Mutating an antibody Fv against a bacterial DUF5666 domain-containing protein

Target sequence: MNGKENFKVLTAEVISVSEHPGAAHTIEIKTKGFIGYKNDSLTIDPRCTFYKDDKQPKTIGIVKPGDTIKATYIIHKGIKVAFNIIVMPVRAN

Starting Fv, with heavy and light chains each numbered sequentially: VH: QVQLVESGPALVKPTQTLTLTCSFSGFSLDDGDYAVSWIRQPPGKALEWLALIESDDSKAYSSSLKTRLTISKDTSKSQVVLTMTNMDPVDTATYYCARIALDTDDDSWYFDLWGRGTLVTVSS VL: QPVLTQPPSASGTPGQRVTISCSGSSSKFGGTPFSWYQQVPGTAPKLLIYGNNKRFSGVPDRFSGSKSATSASLAISGLQSEDEADYYCAAPEDSASNYQVFGGGTKLTVL

A model of the two together, with the target as the first chain:
């Protein structure tokens, strides 16, 4: 049986990061919608991987308010569950 | 199959309220990837954007027609409904529903899928 | 009311290059990406160009788009008889008053 999940990708600005000992962590995000910006939430799967510009494995601790992230996620019972988060580089000159 | 199909009356009398239904399949409005919009085109004239609705039930209306328009959705039926009050012969047009896509990488909005349209004639 | 202005008509002969302009005020459209639609009479519009210059899937590469400030242009090179149609530009308004504004349309005749 092919057990592939239907992964989706989004790019968003981080509003806040909530770490919960013994429970799923969450990242509040702001995404551009059709009508203005939308607040949303990512629930972090325990298997979620985190990366930055050096492609070395990181932890959720690299995610800061104001960062732009690219998240790979699924929708489970109406909730976005993230499995990979990349902190995007700041636009340089 | 990904499609949208418009349905509603072909003939409406002046002052009546028009109700149009867009039935869509092959995609969902549940997760915010798409929105659905209504556009009309009077015979021989230009396209005119009317309204849109997105997954979180946020709505936008043409500024010139907003007092006459109401858009709603029923995601369990994969339907979007437009109502337009106080119809007049100048509202005779082909009415389209269309899917809007958004590319967040460059903030582009575009109608990537259109229904075939339904002609509504407003006449006594 | 925001307006996107297109010439009402354009013409060319087979094999020629034709451009169709679309312009609006800088205060309303300076930051928004443009799209272009082809409508063969009696049919629904079809997407040609989005994001100013990106061709939609299946659109021949003789169709191209560009934008300069608040003016967008659709170019059709190697003009063919089947290109005879109405062409509409569209863009959202910067201030979010109208989420899509269509141009008045251009009737292209292939001579």
């Amino acid at each position: 049986m092919n057990g592939k999940e239907n992964f989706k990708v989004l790019t968003a600005e981080v509003i806040s990061v909530s770490e919960h000992p013994g429970a799923a962590h969450t990242i509040e995000i702001k995404t551009k919608g059709f009508i203005g910006y939308k607040n949303d939430s990512l629930t972090i799967d325990p298997r979620c991987t985190f990366y930055k510009d050096d492609k070395q494995p990181k932890t959720i601790g690299i995610v800061k308010p104001g960062d732009t992230i690219k998240a790979t996620y699924i929708i489970h019972k109406g909730i976005k569950v993230a499995f990979n988060i990349i902190v995007m580089p700041v636009r340089a000159n | 199959q990904v499609q949208l199909v418009e349905s509603g009356p072909a003939l409406v009398k002046p002052t009546q309220t028009l109700t149009l239904t867009c039935s869509f399949s092959g995609f969902s409005l549940d997760d915010g990837d798409y929105a659905v919009s209504w556009i009309r085109q009077p015979p021989g004239k230009a396209l005119e954007w009317l309204a849109l609705i997105e997954s979180d039930d946020s709505k936008a209306y043409s500024s010139s027609l907003k007092t006459r328009l109401t858009i709603s959705k029923d995601t369990s039926k994969s339907q979007v409904v437009l109502t337009m009050t106080n119809m007049d012969p100048v509202d005779t047009a082909t009415y389209y529903c269309a899917r809007i896509a958004l590319d967040t990488d460059d903030d582009s909005w575009y109608f990537d899928l259109w229904g075939r349209g339904t002609l509504v004639t407003v006449s006594s | 009311q925001p307006v996107l202005t297109q010439p009402p008509s354009a013409s060319g002969t087979p094999g020629q290059r034709v451009t169709i302009s679309c312009s609006g005020s800088s205060s309303k459209f300076g930051g928004t990406p443009f799209s272009w639609y082809q409508q063969v009479p009696g049919t629904a519009p079809k997407l040609l160009i989005y994001g100013n210059n990106k061709r939609f899937s299946g659109v021949p590469d003789r169709f191209s788009g560009s934008k300069s400030a608040t003016s967008a242009s659709l170019a059709i090179s190697g003009l063919q008889s089947e290109d005879e149609a109405d062409y509409y530009c569209a863009a959202p308004e910067d201030s979010a008053s109208n989420y899509q504004v269509f141009g008045g349309g251009t009737k292209l005749t292939v001579l």

Every structure described here, and every gain or loss in binding, is a computational estimate rather than a measurement.

Round 1. Heavy Leu52Asp and Lys59Met are made together in CDR-H2. Leu52 rests against target Ile35, which Lys59 only grazes. In this binder, the pair is predicted to reduce binding, and the starting design remains the parent. The variant has no reliable pose. A carboxylate is a poor partner for isoleucine, so Asp52 is the likelier cause, though the mutations are not tested separately.

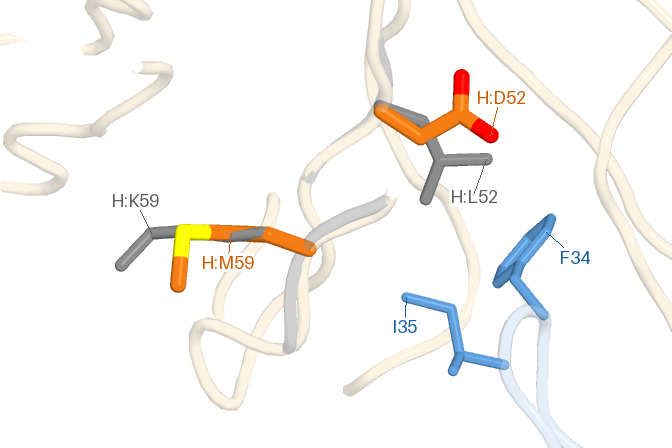
Heavy Leu52Asp and Lys59Met, overlaid on the parent's pose near target Phe34 and Ile35, with old side chains gray, new ones orange and target residues blue. These views use one predicted model apiece and draw its polar contacts as dashes; only those that persist from model to model count as bonds in the text.

Round 2. Heavy Ala60Phe enlarges a CDR-H2 residue whose methyl group touches target Ile35. Predicted affinity for the target after this mutation is reduced, and the parent stays. The model cannot place the variant with confidence. Phenylalanine is as nonpolar as the site would seem to require, so the trouble may be a ring too large for the space.

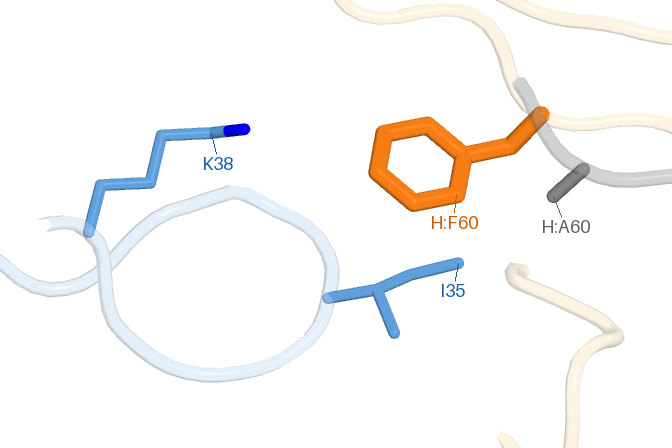
Heavy Ala60Phe beside target Ile35 and Lys38.

Round 3. Heavy Asp33Met is paired with Ser58Tyr. Asp33, in CDR-H1, forms a salt bridge with target Lys8, while Ser58, in CDR-H2, touches target Ile35 and hydrogen-bonds to Lys38. The computed result is that this variant may well bind less tightly than the parent, which is retained. Its pose is uncertain. Methionine cannot supply the salt bridge, and tyrosine carries its hydroxyl much farther out than serine, so either could be responsible.

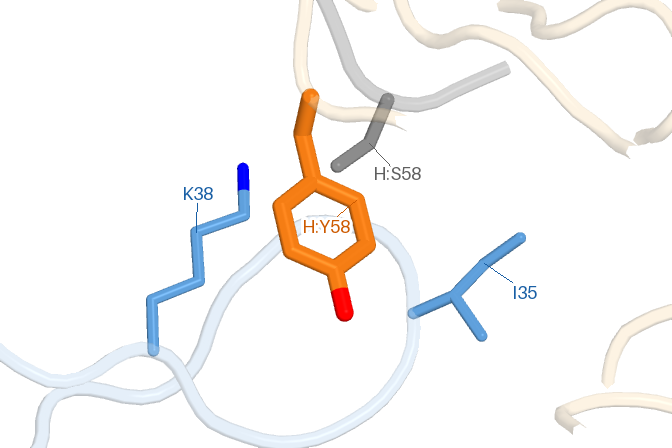
Heavy Ser58Tyr beside target Ile35 and Lys38.

Round 4. Heavy Asp33Trp alone replaces the aspartate that pairs with target Lys8. Per the model, it probably impairs recognition of the target, so it is dropped. No dependable pose emerges. Both replacements tried at this position are larger and uncharged, which suggests that the starting design relies on the charge pair or has little room here.

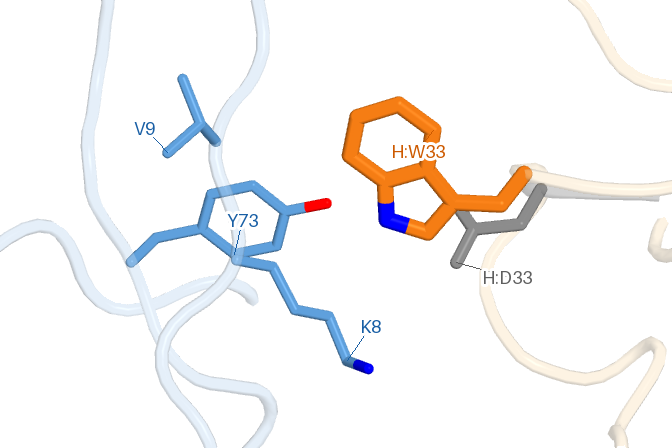
Heavy Asp33Trp with target Lys8, Val9 and Tyr73.

Round 5. Heavy Glu54Phe changes a CDR-H2 residue that lies against target Phe34 and Ile35, hydrogen-bonds to their backbone and forms a salt bridge with Lys38. In this binder, the mutation is predicted to reduce binding sharply, and the parent stands. The variant cannot be positioned reliably. Although the neighboring target side chains are hydrophobic, the site probably needs a carboxylate to satisfy the loop backbone and the lysine.

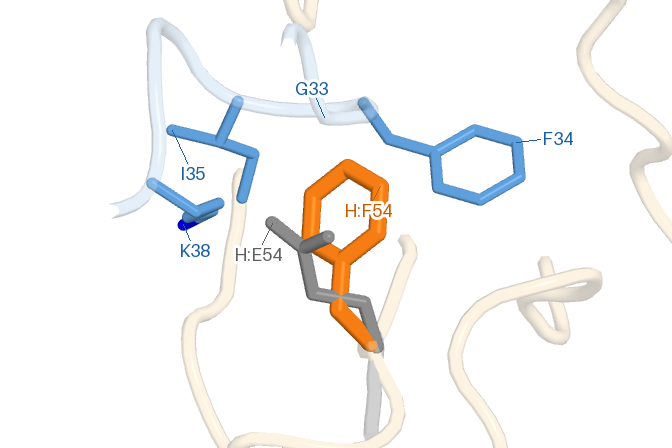
Heavy Glu54Phe, overlaid on the parent's pose, with target Gly33, Phe34, Ile35 and Lys38.

Round 6. Heavy Tyr34Ile and Ser58Ile are combined. Tyr34, in CDR-H1, only brushes target Phe34, while Ser58 contacts target Ile35 and Lys38. Modelled affinity after these mutations is reduced, and neither is kept. There is no trustworthy pose to inspect. Losing the serine's hydrogen bond is a plausible cause, as in round 3, but Ser58 is changed alongside another residue both times.

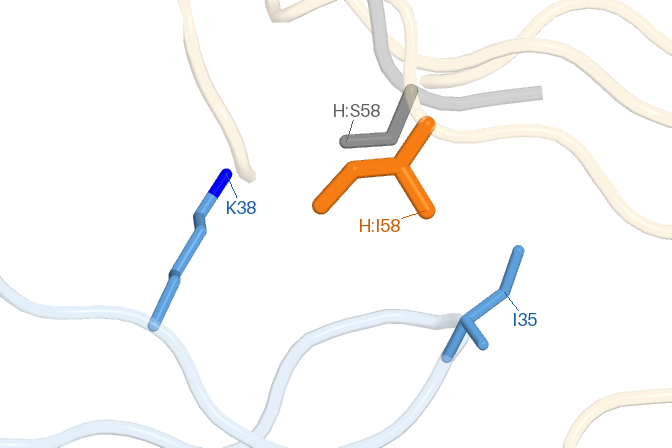
Heavy Ser58Ile beside target Ile35 and Lys38.

Round 7. Heavy Asp105Glu and Trp109Thr both fall in CDR-H3. Asp105 makes marginal contact with target Thr11, and Trp109 lies against target Phe34. By the model's estimate, this variant may well bind far more tightly than the parent, and it becomes the new parent. Glu105 packs against target Val9 and Lys70, forms a salt bridge with Lys70 and makes a backbone hydrogen bond to Thr11. Thr109 just skims Phe34.

The unchanged heavy Thr104 now hydrogen-bonds to the backbone of target Val9, touches Leu10 and pairs backbone to backbone with Thr11. Meanwhile, heavy Asp31 and Asp33 give up their salt bridges to target Lys8, and Asp31 leaves Ile75. The longer acid and the smaller residue at 109 may together let CDR-H3 settle along the target strand, but the credit cannot be divided.

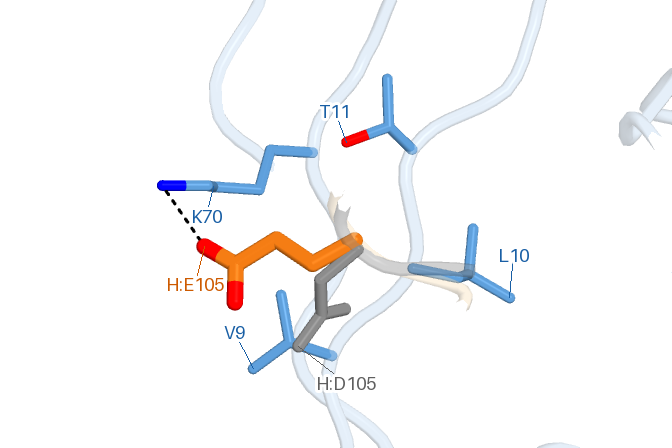
Heavy Asp105Glu, with the two designs superposed, beside target Val9, Leu10, Thr11 and Lys70.

Round 8. Heavy Gly32Met comes with Asp56Trp. Gly32, in CDR-H1, grazes target Phe34, and Asp56, in CDR-H2, forms a salt bridge with target Lys38. Per the model, the pair probably impairs recognition severely, and it is discarded. Met32 touches Lys38, but Trp56 finds no lasting contact. The salt bridges to target Lys8 return, and heavy Glu54 gains a hydrogen bond to the Phe34 backbone. However, heavy Thr104 and Glu105 lose their backbone bonds to target Thr11, and Glu105 no longer packs against Lys70. The gains seem not to repay the lost charge pair and looser hold on the strand.

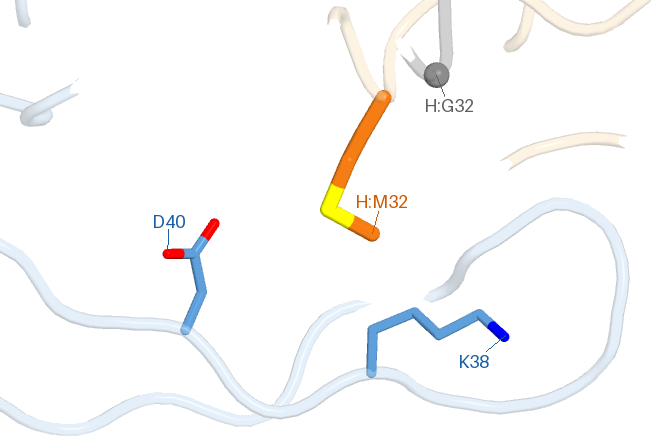
Heavy Gly32Met with target Lys38 and Asp40.

Round 9. Heavy Thr104Asp alters the CDR-H3 residue that runs along target Val9, Leu10 and Thr11. In this binder, it is expected to reduce binding greatly, so Thr104 stays. Asp104 keeps the Leu10 contact and the backbone pairing with Thr11, but the hydrogen bond to the Val9 backbone disappears. Threonine's hydroxyl can donate to a backbone carbonyl, whereas a carboxylate cannot, which probably explains the loss.

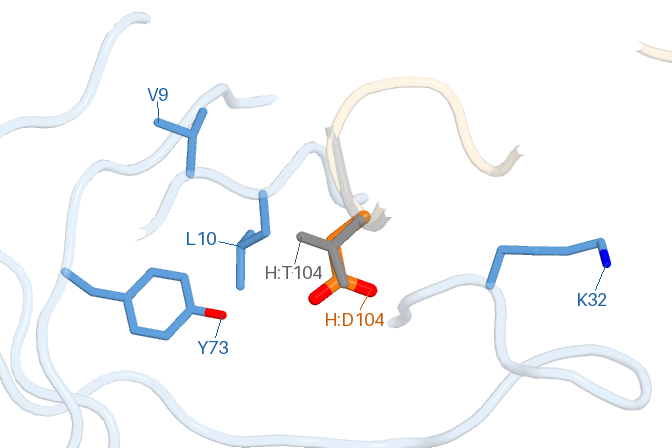
Heavy Thr104Asp with target Val9, Leu10, Lys32 and Tyr73.

Round 10. Heavy Leu102Val and Glu105Met are made in CDR-H3. Leu102 covers target Gly33 and Phe34, while Glu105 engages target Val9, Thr11 and Lys70. Computed affinity after these mutations is much reduced, and the parent is unchanged. The model settles on no convincing pose. Valine may be too short to reach the target loop, and methionine offers Lys70 no charge. Either or both could matter.

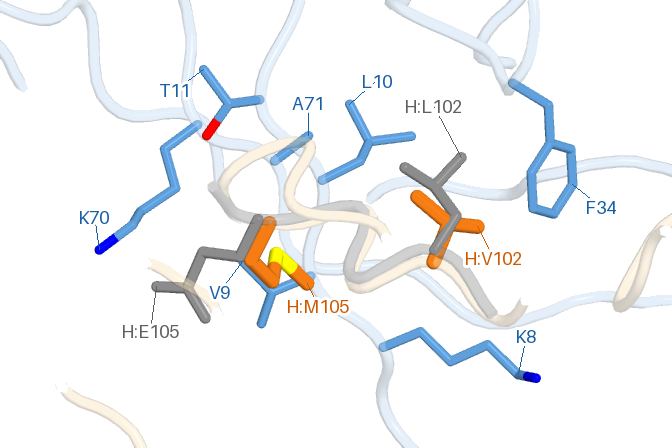
Heavy Leu102Val and Glu105Met, overlaid on the parent's pose, with target Lys8 through Thr11, Phe34, Lys70 and Ala71.

Round 11. Heavy Tyr34Phe removes the hydroxyl from a residue that brushes target Phe34, and heavy Glu105Asp shortens the acid at target Val9, Thr11 and Lys70. In the prediction, this variant may well bind far less tightly than the parent, and it is set aside. Heavy Phe34 keeps the same faint contact. Asp105 retains the Lys70 salt bridge but loses the packing and the bond to Thr11. This suggests that length matters as well as charge at 105, although the missing tyrosine hydroxyl may also contribute.

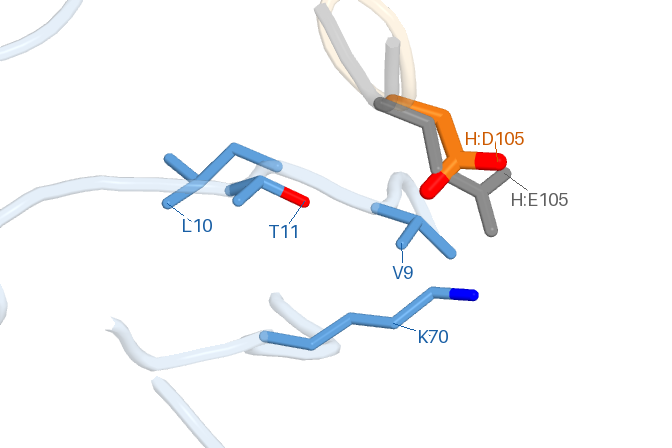
Heavy Glu105Asp with target Val9, Leu10, Thr11 and Lys70.

Round 12. Heavy Thr109Gly removes a CDR-H3 side chain that only skims target Phe34. Per the model, it probably impairs recognition heavily, and Thr109 is retained. Gly109 has no stable target contact, and the pose shifts. Heavy Asp31 and Asp33 regain their starting contacts, while heavy Thr104 lets go of target Val9, Leu10 and Thr11. Threonine may therefore help by shaping CDR-H3, a role that flexible glycine would fill poorly.

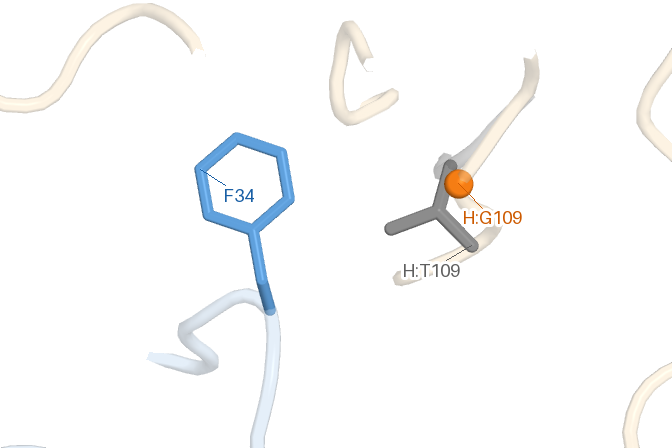
Heavy Thr109Gly beside target Phe34.

Round 13. Heavy Asp107Glu lengthens a CDR-H3 acid that rests against target Lys32. In this binder, the mutation is predicted to boost binding, and it is carried forward. Glu107 still touches Lys32, adds contact with target Thr11 and forms a salt bridge with target Arg91. The extra methylene probably supplies the reach for these partners without giving up the charge.

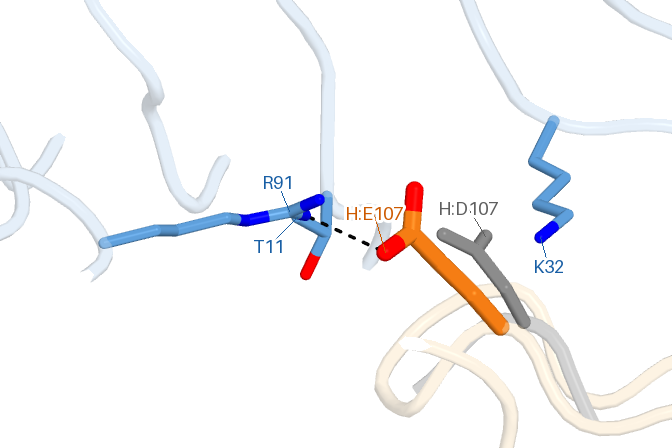
Heavy Asp107Glu with target Thr11, Lys32 and Arg91.

Round 14. Heavy Glu54Trp replaces the glutamate that lies against target Phe34 and Ile35, bonds to the Ile35 backbone and pairs with Lys38. Predicted affinity after this mutation is greatly reduced, so Glu54 stays. The binding geometry is left uncertain. As with phenylalanine in round 5, a bulky aromatic group probably crowds the loop and cannot replace the acid's polar interactions.

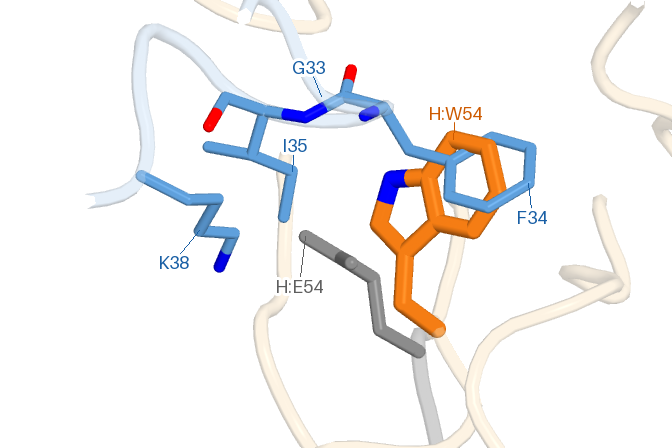
Heavy Glu54Trp, overlaid on the parent's pose, with target Gly33, Phe34, Ile35 and Lys38.

Round 15. Heavy Gly32Pro is paired with Ser108Glu. Gly32 grazes target Phe34, and Ser108, in CDR-H3, has no persistent target contact. As modelled, this variant may well bind more tightly than the parent, and both mutations are kept. Pro32 still only grazes Phe34, and Glu108 makes no lasting contact. Elsewhere, light Tyr99 gains contact with target Ile35, heavy Glu54 loses its packing and backbone bond there, and heavy Leu102 leaves target Gly33. These contacts do not explain the gain. Proline might stiffen CDR-H1, or the added acid might suit this lysine-rich surface.

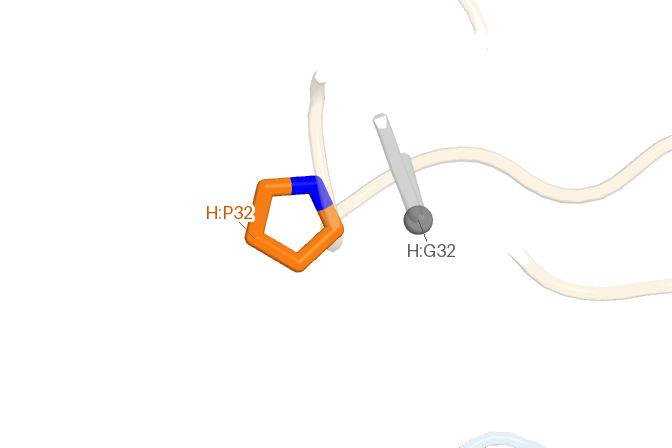
Heavy Gly32Pro, with no target residue close enough to be drawn.

The best design overall is the round 15 variant, carrying heavy Gly32Pro, Asp105Glu, Asp107Glu, Ser108Glu and Trp109Thr. It has a confidently modelled interface and is predicted to bind far better than the start.

Final sequence: VH: QVQLVESGPALVKPTQTLTLTCSFSGFSLDDPDYAVSWIRQPPGKALEWLALIESDDSKAYSSSLKTRLTISKDTSKSQVVLTMTNMDPVDTATYYCARIALDTEDEETYFDLWGRGTLVTVSS VL: QPVLTQPPSASGTPGQRVTISCSGSSSKFGGTPFSWYQQVPGTAPKLLIYGNNKRFSGVPDRFSGSKSATSASLAISGLQSEDEADYYCAAPEDSASNYQVFGGGTKLTVL

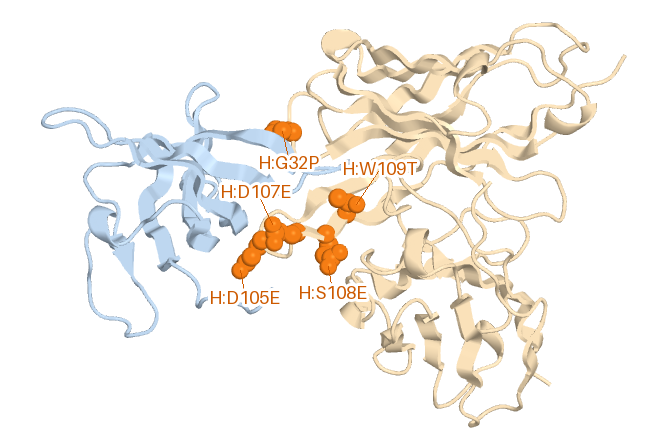
The whole final complex, with the target pale blue, the binder pale orange and side chains that differ from the start as orange spheres.

The predictions favor a binder that holds both the target's Phe34–Ile35 loop and its Val9–Thr11 strand. The loop takes close, largely nonpolar packing: heavy Ala35, Ile100, Leu102 and Thr109 meet Phe34, heavy Leu52 and Ala60 meet Ile35, and light Tyr99 touches both. Beside it, target Lys38 pairs with the acids at heavy 54 and 56.

Along the strand, the predictions favor a hydrogen-bond donor at heavy 104, as threonine provides, and a long acid at heavy 105 to pack against target Val9 and pair with Lys70. Glutamate is also preferred at heavy 107, where it contacts target Thr11 and Lys32, though its Arg91 salt bridge is absent from the final model. Once the strand is engaged, the salt bridges to target Lys8 appear dispensable.

The clearest mutations to avoid, by these estimates, are aromatic rings at heavy 54 or 60, aspartate at heavy 104 and glycine at heavy 109. Paired mutations also caution against removing the charge at heavy 56 or 105, shortening Glu105, or disturbing the heavy leucines at 52 and 102.